# Tuning a Nanobody Against an Antibiotic Biosynthesis Monooxygenase

The target is an antibiotic biosynthesis monooxygenase from Flavobacteriales; the sequence used may be one domain of it.

Target sequence: MKTRFNMGILRIVRMEFEEQSVASFDVLFQEIHERIQAFDGCERVMVLTSTSQANQRTTMSWWKDEASLNAYRKSEFFGAVWPRTKALFSKDPIAWSMDWSSEIVRPI

Starting nanobody, numbered sequentially along the chain: QVQLVESGGGLVQAGGSLRLSCAASGFTSRILVGAWYRQAPGKEREWVAAISGSSDYTKYADSVKGRFTISRDNAKNTVYLQMNSLKPEDTAVYYCYVLYDKVYWGQGTQVTVSA

Modelled complex:
Amino acid sequence: MKTRFNMGILRIVRMEFEEQSVASFDVLFQEIHERIQAFDGCERVMVLTSTSQANQRTTMSWWKDEASLNAYRKSEFFGAVWPRTKALFSKDPIAWSMDWSSEIVRPI
Amino acid sequence: QVQLVESGGGLVQAGGSLRLSCAASGFTSRILVGAWYRQAPGKEREWVAAISGSSDYTKYADSVKGRFTISRDNAKNTVYLQMNSLKPEDTAVYYCYVLYDKVYWGQGTQVTVSA
């Protein structure tokens, strides 16, 4: 049994898109999703769609530590792609990072 | 300067096919997304299909799945929309959309599907 106070970093980014551009983000993210997940120190990446706001997307990414997340955010890959996605947003995105931990895991 | 030129529109009977092309010029690096939108008279412009900068990832509106195929040719900097099994409700002006350093729109090409 593992007990650990901090399992790593969870990065959350909530984005709201121009209606005409949200499908473009969806295909772009499928391409970049694999690249992010393959980046050193990235453990998992998810994209979530709001059940009530069709033009909103939230990404969740799990990182070994803050250094790994920062290395990704400073990478050539990040710089080549993410600044150009700004053209798709209807509002500035909101992002934050958290330490996360697991208290109880129930087998399914 | 990036320019998008659509072609391949026209008049076709229901059940027929058309292939739209969108030739992009004036860019020096890979586009991030190619897409097609359409606008029927009296309606809002709606998304039809999108393709990522590689050819691996596509997405389609439900109304066109199984009938339309988006593709691109990197050597020609061209995005295509193959439209099969056309229906009168597919009648619209079709617009090319490209995300490069910003969003670019084509001028549109008319597709008319008669009963």

The structures and binding effects described here are all computed predictions, not laboratory findings.

## CDR3 and CDR1 against the target's helices

The first mutation is Y100->R in CDR3. In the starting design, Y100 uses its backbone to hydrogen-bond the target's R84, and its side chain has no listed contact. Can a long, positively charged side chain sit here instead?

Result: the design scores below the start, a plain predicted loss, so Y100 stays. R100 has no steady contact with the target, and the whole binder settles in a different pose. A likely reason is charge: a second arginine is poorly suited to a spot beside the target's R84.

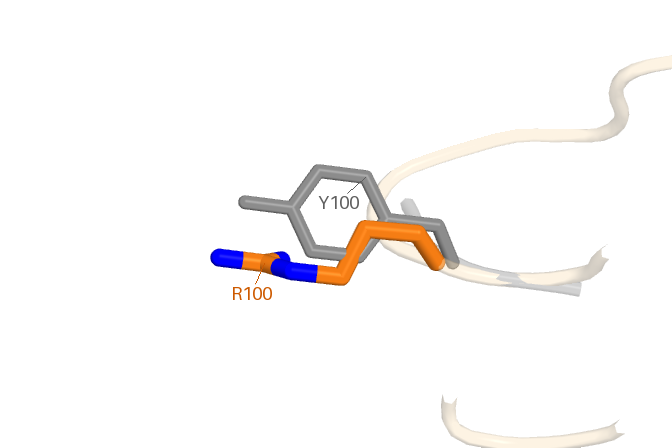
Close-up of Y100->R, with the old binder laid onto the new pose; the old side chain is gray, the new one orange, and no target residue is close enough to be drawn. In every panel, a dashed line is a polar contact in that particular model; the description keeps to bonds found in a majority of the models.

V33 sits in CDR1, packed against the target's S24, V27 and L28 on one face of a helix. The next design makes it V33->F. Does a larger hydrophobic side chain cover this patch better, or is it too big?

Result: the modelled interaction gets much weaker, and V33 is kept. The model does not settle on a trustworthy arrangement, so no new contacts can be read from it. Phenylalanine suits a greasy surface in principle, so the problem is probably its size.

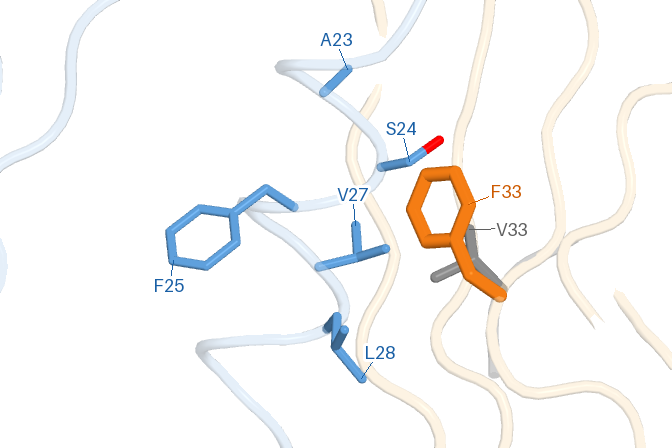
Close-up of V33->F, laid onto the earlier design's pose, with the target's A23, S24, F25, V27 and L28.

## The CDR2 tip near E31

G53 lies in CDR2, where its backbone hydrogen-bonds the target's E31. The mutation G53->D adds a negatively charged side chain close to that glutamate. Does the acid disturb the contact?

Result: the design scores above the start, a plain predicted gain, and D53 is carried forward. The backbone hydrogen bond to E31 survives. The listed contacts do not explain the improvement: D53 places like charges near each other, and the binder's Y57 loses its hydrogen bond to the target's E34.

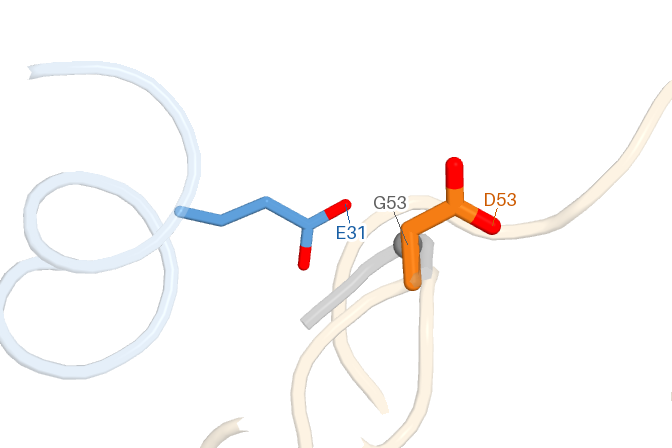
Close-up of G53->D, with the target's E31.

Back in CDR3, the working design still has Y100, whose backbone bonds to the target's R84. This time the mutation is Y100->S, which removes a large aromatic ring and leaves a small polar side chain. Is the ring missed?

Result: the modelled interface improves plainly, and S100 joins D53 in the working design. The backbone hydrogen bond to R84 is still there. Since the tyrosine side chain had no listed contact of its own, a small residue may simply fit this spot more easily.

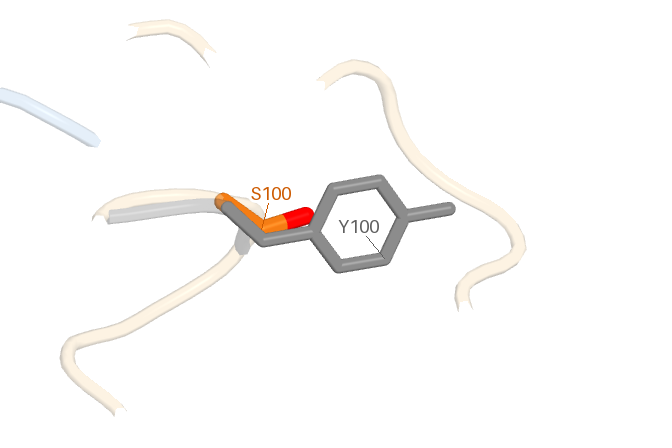
Close-up of Y100->S; no target residue is close enough to be drawn.

S52, also in CDR2, packs on the target's V27 and E31 and hydrogen-bonds E31. The mutation S52->D keeps the side chain fairly small but gives it a negative charge. Can an acid take over the serine's role?

Result: this is expected to be a much weaker binder, and S52 remains. No reliable pose emerges, so the fate of the contacts is unknown. Repulsion between D52 and the target's E31 is a reasonable suspect, although the acid at the neighboring position 53 is tolerated.

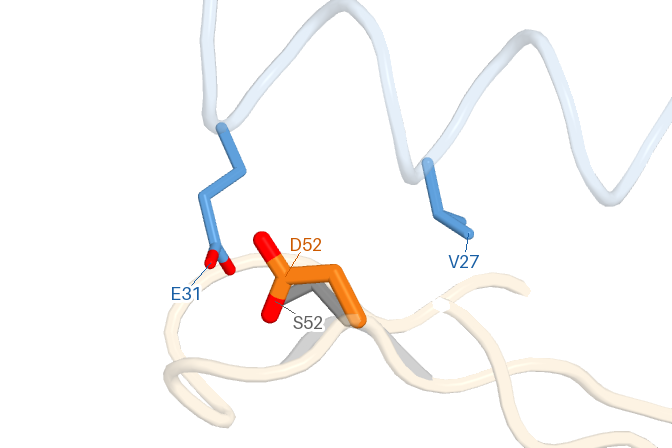
Close-up of S52->D, laid onto the earlier design's pose, with the target's V27 and E31.

Position 53 now holds an aspartate, with its backbone bonded to the target's E31 and its charge close to that residue's own. The mutation D53->P removes the charge and brings in a compact, rigid, nonpolar residue. What does that exchange do?

Result: there is essentially no predicted change, so D53 stays in the working design. P53 gives up the backbone hydrogen bond but packs on the target's L28 and E31. Elsewhere, the binder's V103 gains packing on A87, while L32 loses its packing on L28. The gains and losses may roughly cancel.

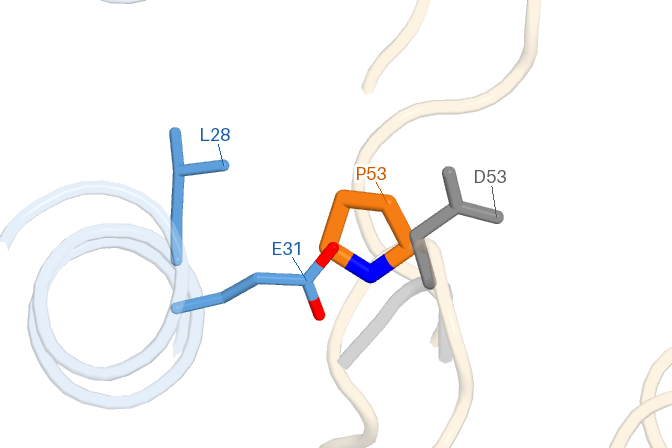
Close-up of D53->P, with the target's L28 and E31.

## CDR1 and CDR2 along the helix

Two mutations now arrive together. L32->I changes a CDR1 residue that packs on the target's L28 and R84, and Y57->N changes a CDR2 tyrosine that packs on Q30 and E31. Can a reshaped hydrophobic residue and a small polar one hold the same ground?

Result: the design shows a large predicted loss, and neither mutation is kept. I32 still packs on R84 but no longer on L28. N57 packs on Q30 and E31, and also hydrogen-bonds both of them and the backbone of V27. Even so, V33 loses its packing on L28, and S54 its hydrogen bond to E31. Extra polar contacts evidently do not make up for the rest, but the pair cannot show which mutation does the harm.

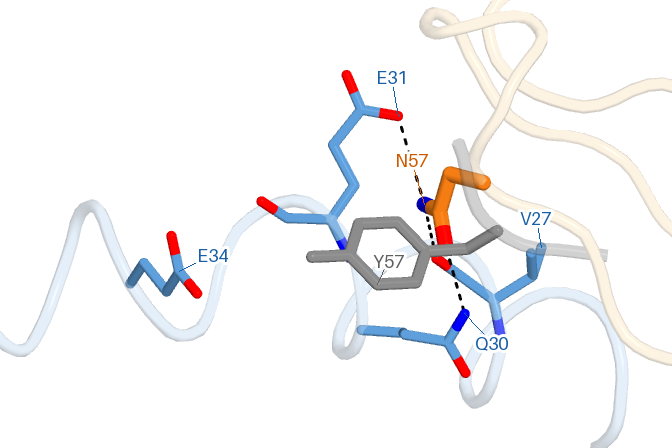
Close-up of Y57->N, made together with L32->I, with the target's V27, Q30, E31 and E34.

V33 comes up again, still packed on the target's S24, V27 and L28. The mutation is V33->R, swapping a small nonpolar side chain for a long, charged one. Could it find a polar partner nearby?

Result: the modelled interaction weakens greatly, and V33 stays. Once more there is no dependable pose to read. An arginine is both bulky and charged, and either property could be unwelcome against the nonpolar V27 and L28.

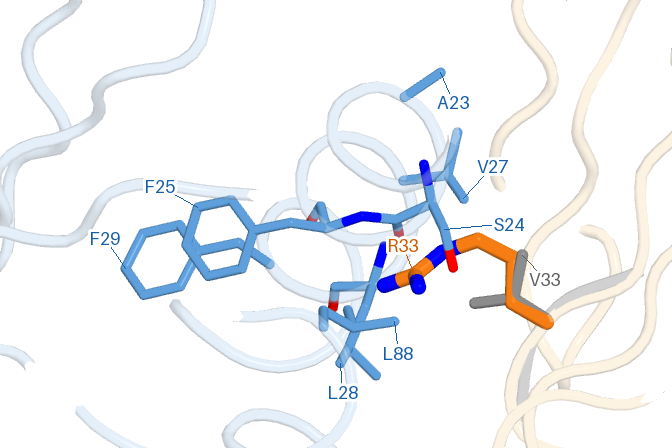
Close-up of V33->R, laid onto the earlier design's pose, with the target's A23, S24, F25, V27, L28, F29 and L88.

At position 53, D53 still bonds to the target's E31 through its backbone. The mutation D53->W offers a large aromatic surface. Will it spread over the helix?

Result: the design scores far below the working design, which keeps D53. W53 makes only slight contact with E31, and the binder's Y97 loses its packing on S21. The bulk of tryptophan probably finds no good place here.

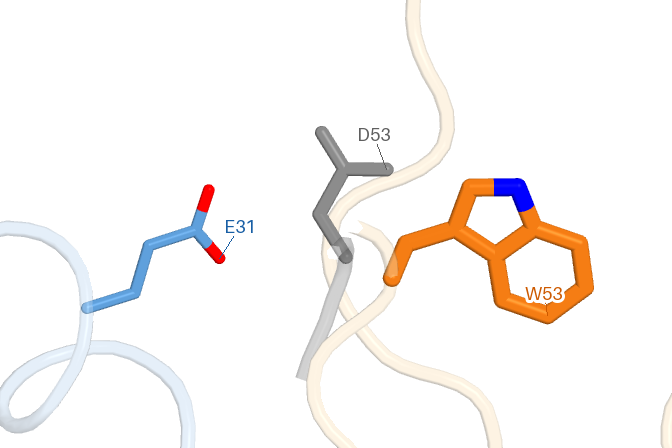
Close-up of D53->W, with the target's E31.

## CDR3 between the two helices

Y97, in CDR3, hydrogen-bonds the target's S21 and packs on S21 and S24. The mutation Y97->E replaces its aromatic ring with an acid. Is hydrogen bonding enough at this position?

Result: the modelled interface deteriorates sharply, and Y97 is retained. E97 does hydrogen-bond S24, and the binder's Y57 gains a bond to E34, but the packing at position 97 is gone and W105 no longer packs on Q20. The likeliest loss is the tyrosine's broad aromatic surface, which glutamate cannot replace.

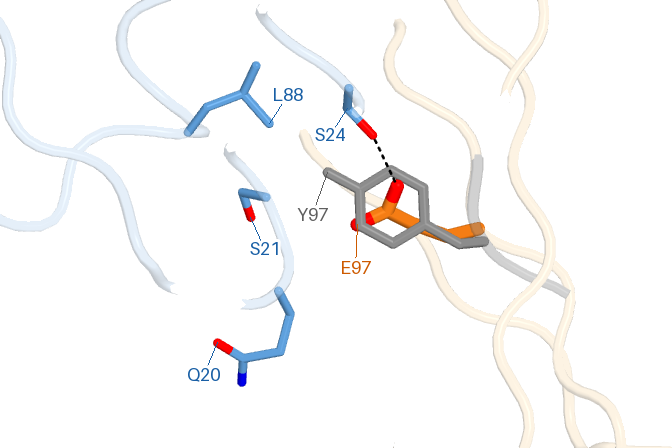
Close-up of Y97->E, with the target's Q20, S21, S24 and L88.

The next design pairs D53->P, seen earlier, with L99->W. D53 bonds to the target's E31 through its backbone, and L99, in CDR3, packs only on L88. How does a wide aromatic side chain at 99 behave alongside the proline?

Result: there is a plain predicted gain, and both P53 and W99 enter the working design. W99 packs on S24, L28, R84, T85 and L88, and its side chain hydrogen-bonds the backbone of R84. P53 packs on L28 and E31, while L32 loses its contact with L28. Because the proline alone made little difference, the gain probably depends on W99's larger surface, though L99->W was not tried without P53.

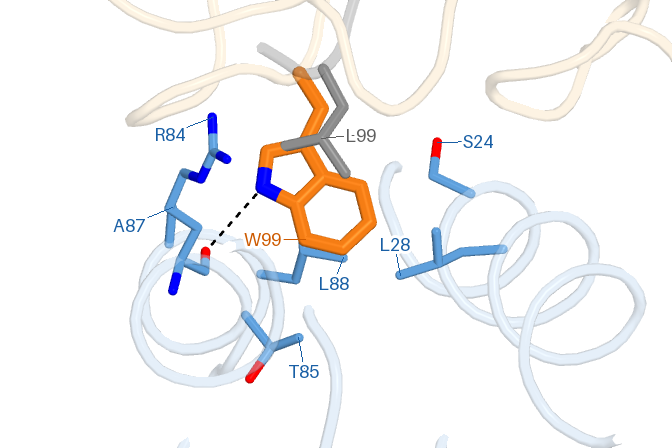
Close-up of L99->W, made together with D53->P, with the target's S24, L28, R84, T85, A87 and L88.

With W99 in place, P53 packs on the target's L28 and E31. The mutation P53->T puts a small polar residue there. Does position 53 still accept a change?

Result: this is expected to be a far weaker binder, and P53 stays. T53 regains a backbone hydrogen bond to E31 but loses the proline's packing, and V33 and S52 both lose contact with V27. The missing packing may contribute, but it is not a full explanation, since D53 lacked it too and did about as well as proline in the earlier comparison.

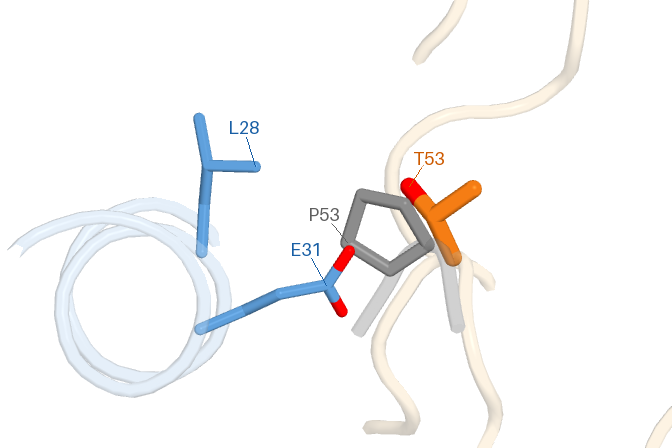
Close-up of P53->T, with the target's L28 and E31.

## The rim of the interface

Two residues with only slight target contact change together: T58->I in CDR2, near V27, and V103->L in CDR3, near S21, A87 and L88. Can more hydrophobic bulk strengthen these edges?

Result: the prediction is a large loss, and both original residues remain. I58 still hardly meets V27. L103 does pack on A87 and L88, yet Y97 loses its packing on S21 and S24 and its hydrogen bond to S24. The added bulk may have disturbed Y97, but the paired design cannot say which mutation is responsible.

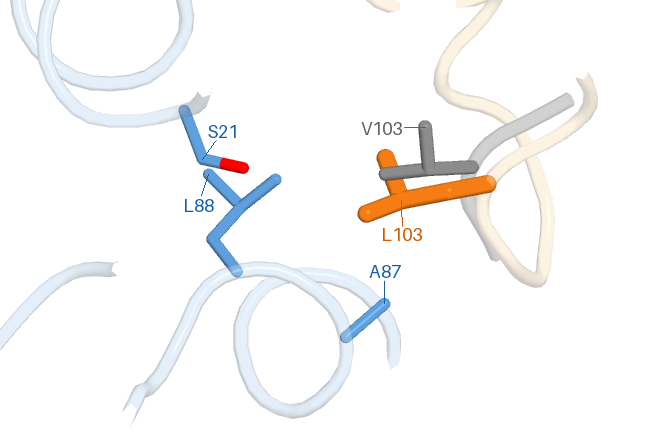
Close-up of V103->L, made together with T58->I, with the target's S21, A87 and L88.

Y97 now hydrogen-bonds and packs on both S21 and S24 of the target. The mutation Y97->D tests an acid shorter than glutamate. Does the smaller size help?

Result: the design falls far below the working design, so Y97 stays. D97 has no steady target contact. V33 loses its packing on S24 and V27, W99 loses its hydrogen bond to R84's backbone, and the binder's R30 comes close to the like-charged R35 of the target. As with glutamate, the lost aromatic surface is the probable cause.

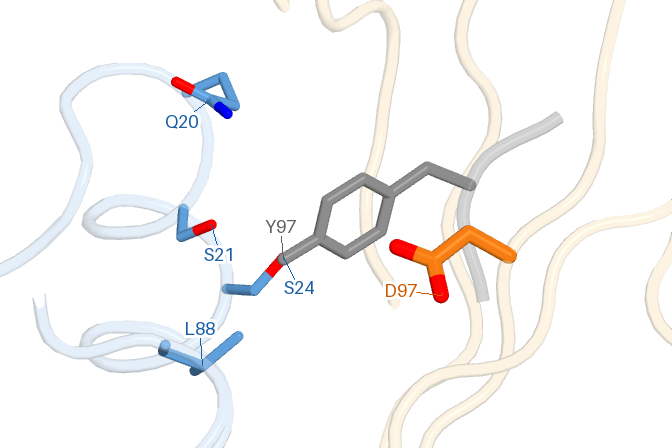
Close-up of Y97->D, with the target's Q20, S21, S24 and L88.

S29, in CDR1, only grazes the target's R84. The mutation S29->D sets a negative charge near that positive one. Is the attraction worth much?

Result: the predicted binding is about level with the working design, and S29 is kept. D29 does form a salt bridge with R84. Such a bond at the rim may gain little overall, perhaps because charged groups also give up favorable contact with water.

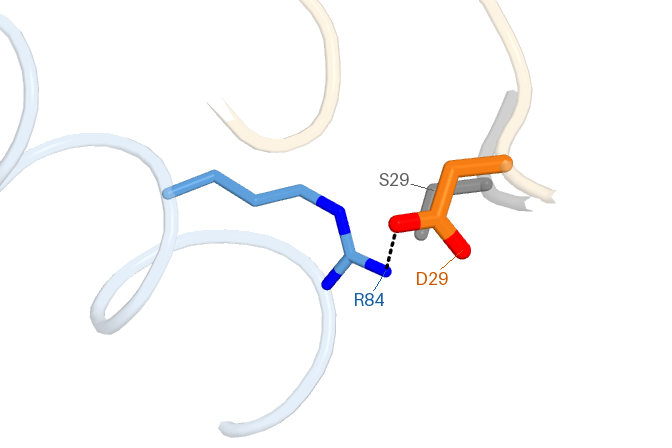
Close-up of S29->D, with the target's R84.

Another pair combines R30->H in CDR1 with S52->L in CDR2. R30 hydrogen-bonds the target's R84 through its backbone; S52 packs on V27 and E31 and hydrogen-bonds E31. Can histidine and a greasy leucine do these jobs?

Result: the modelled interaction is much weaker, and neither mutation is adopted. H30 has no steady contact. L52 packs on L28 and E31 but lacks the serine's hydrogen bond, and although Y57 gains packing on V27, V33 loses it there and P53 loses both of its contacts. Leucine's bulk may crowd its neighbors, but the two effects cannot be separated.

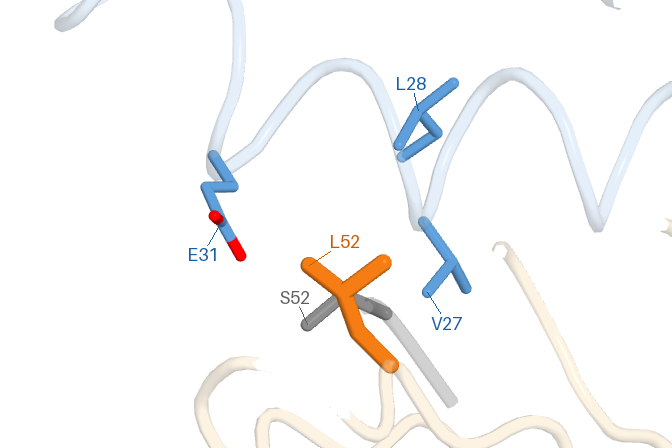
Close-up of S52->L, made together with R30->H, with the target's V27, L28 and E31.

## What this target wants from a binder

The best design carries three changes from the start, G53->P, L99->W and Y100->S, and is predicted to bind far more strongly than the starting nanobody.

Final nanobody: QVQLVESGGGLVQAGGSLRLSCAASGFTSRILVGAWYRQAPGKEREWVAAISPSSDYTKYADSVKGRFTISRDNAKNTVYLQMNSLKPEDTAVYYCYVWSDKVYWGQGTQVTVSA

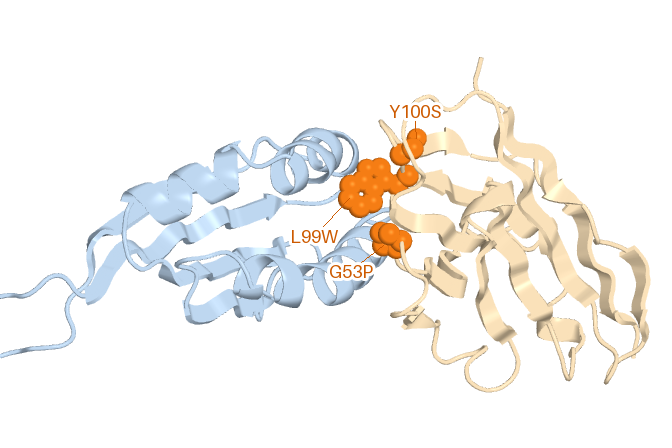
The whole final complex, with the target pale blue, the binder pale orange, and the side chains that differ from the start shown as orange spheres.

The predictions favor a binder that lies closely against the target's helix from A23 to E31 and reaches across to R84 and L88. At position 33, they favor a small nonpolar side chain such as valine against S24, V27 and L28; both phenylalanine and arginine fare badly. At 97, they favor tyrosine, which combines aromatic packing with hydrogen bonds to S21 and S24. Neither acid tried there is a substitute.

Position 99 appears to reward a broad aromatic residue. Tryptophan covers much more of the target than leucine does, although its benefit was seen only alongside P53. Next door, position 100 favors small serine over tyrosine, and arginine near R84 is best avoided.

Around E31, small differences matter. Serine at 52 both packs and hydrogen-bonds; aspartate is strongly disfavored, and leucine looks poor too, though it was tested only with R30->H. Position 53 accepts proline or aspartate about equally and prefers aspartate to glycine, while tryptophan and threonine do badly. Its contacts do not fully explain that pattern, so charge or size alone is a poor guide there.

At the rim, a new salt bridge from position 29 to R84 brings no clear benefit. The paired changes at 32 and 57, and at 58 and 103, are also unfavorable, without showing which partner is to blame. The broader lesson is that a new contact is worth having only if the packing around V33 and Y97 stays intact.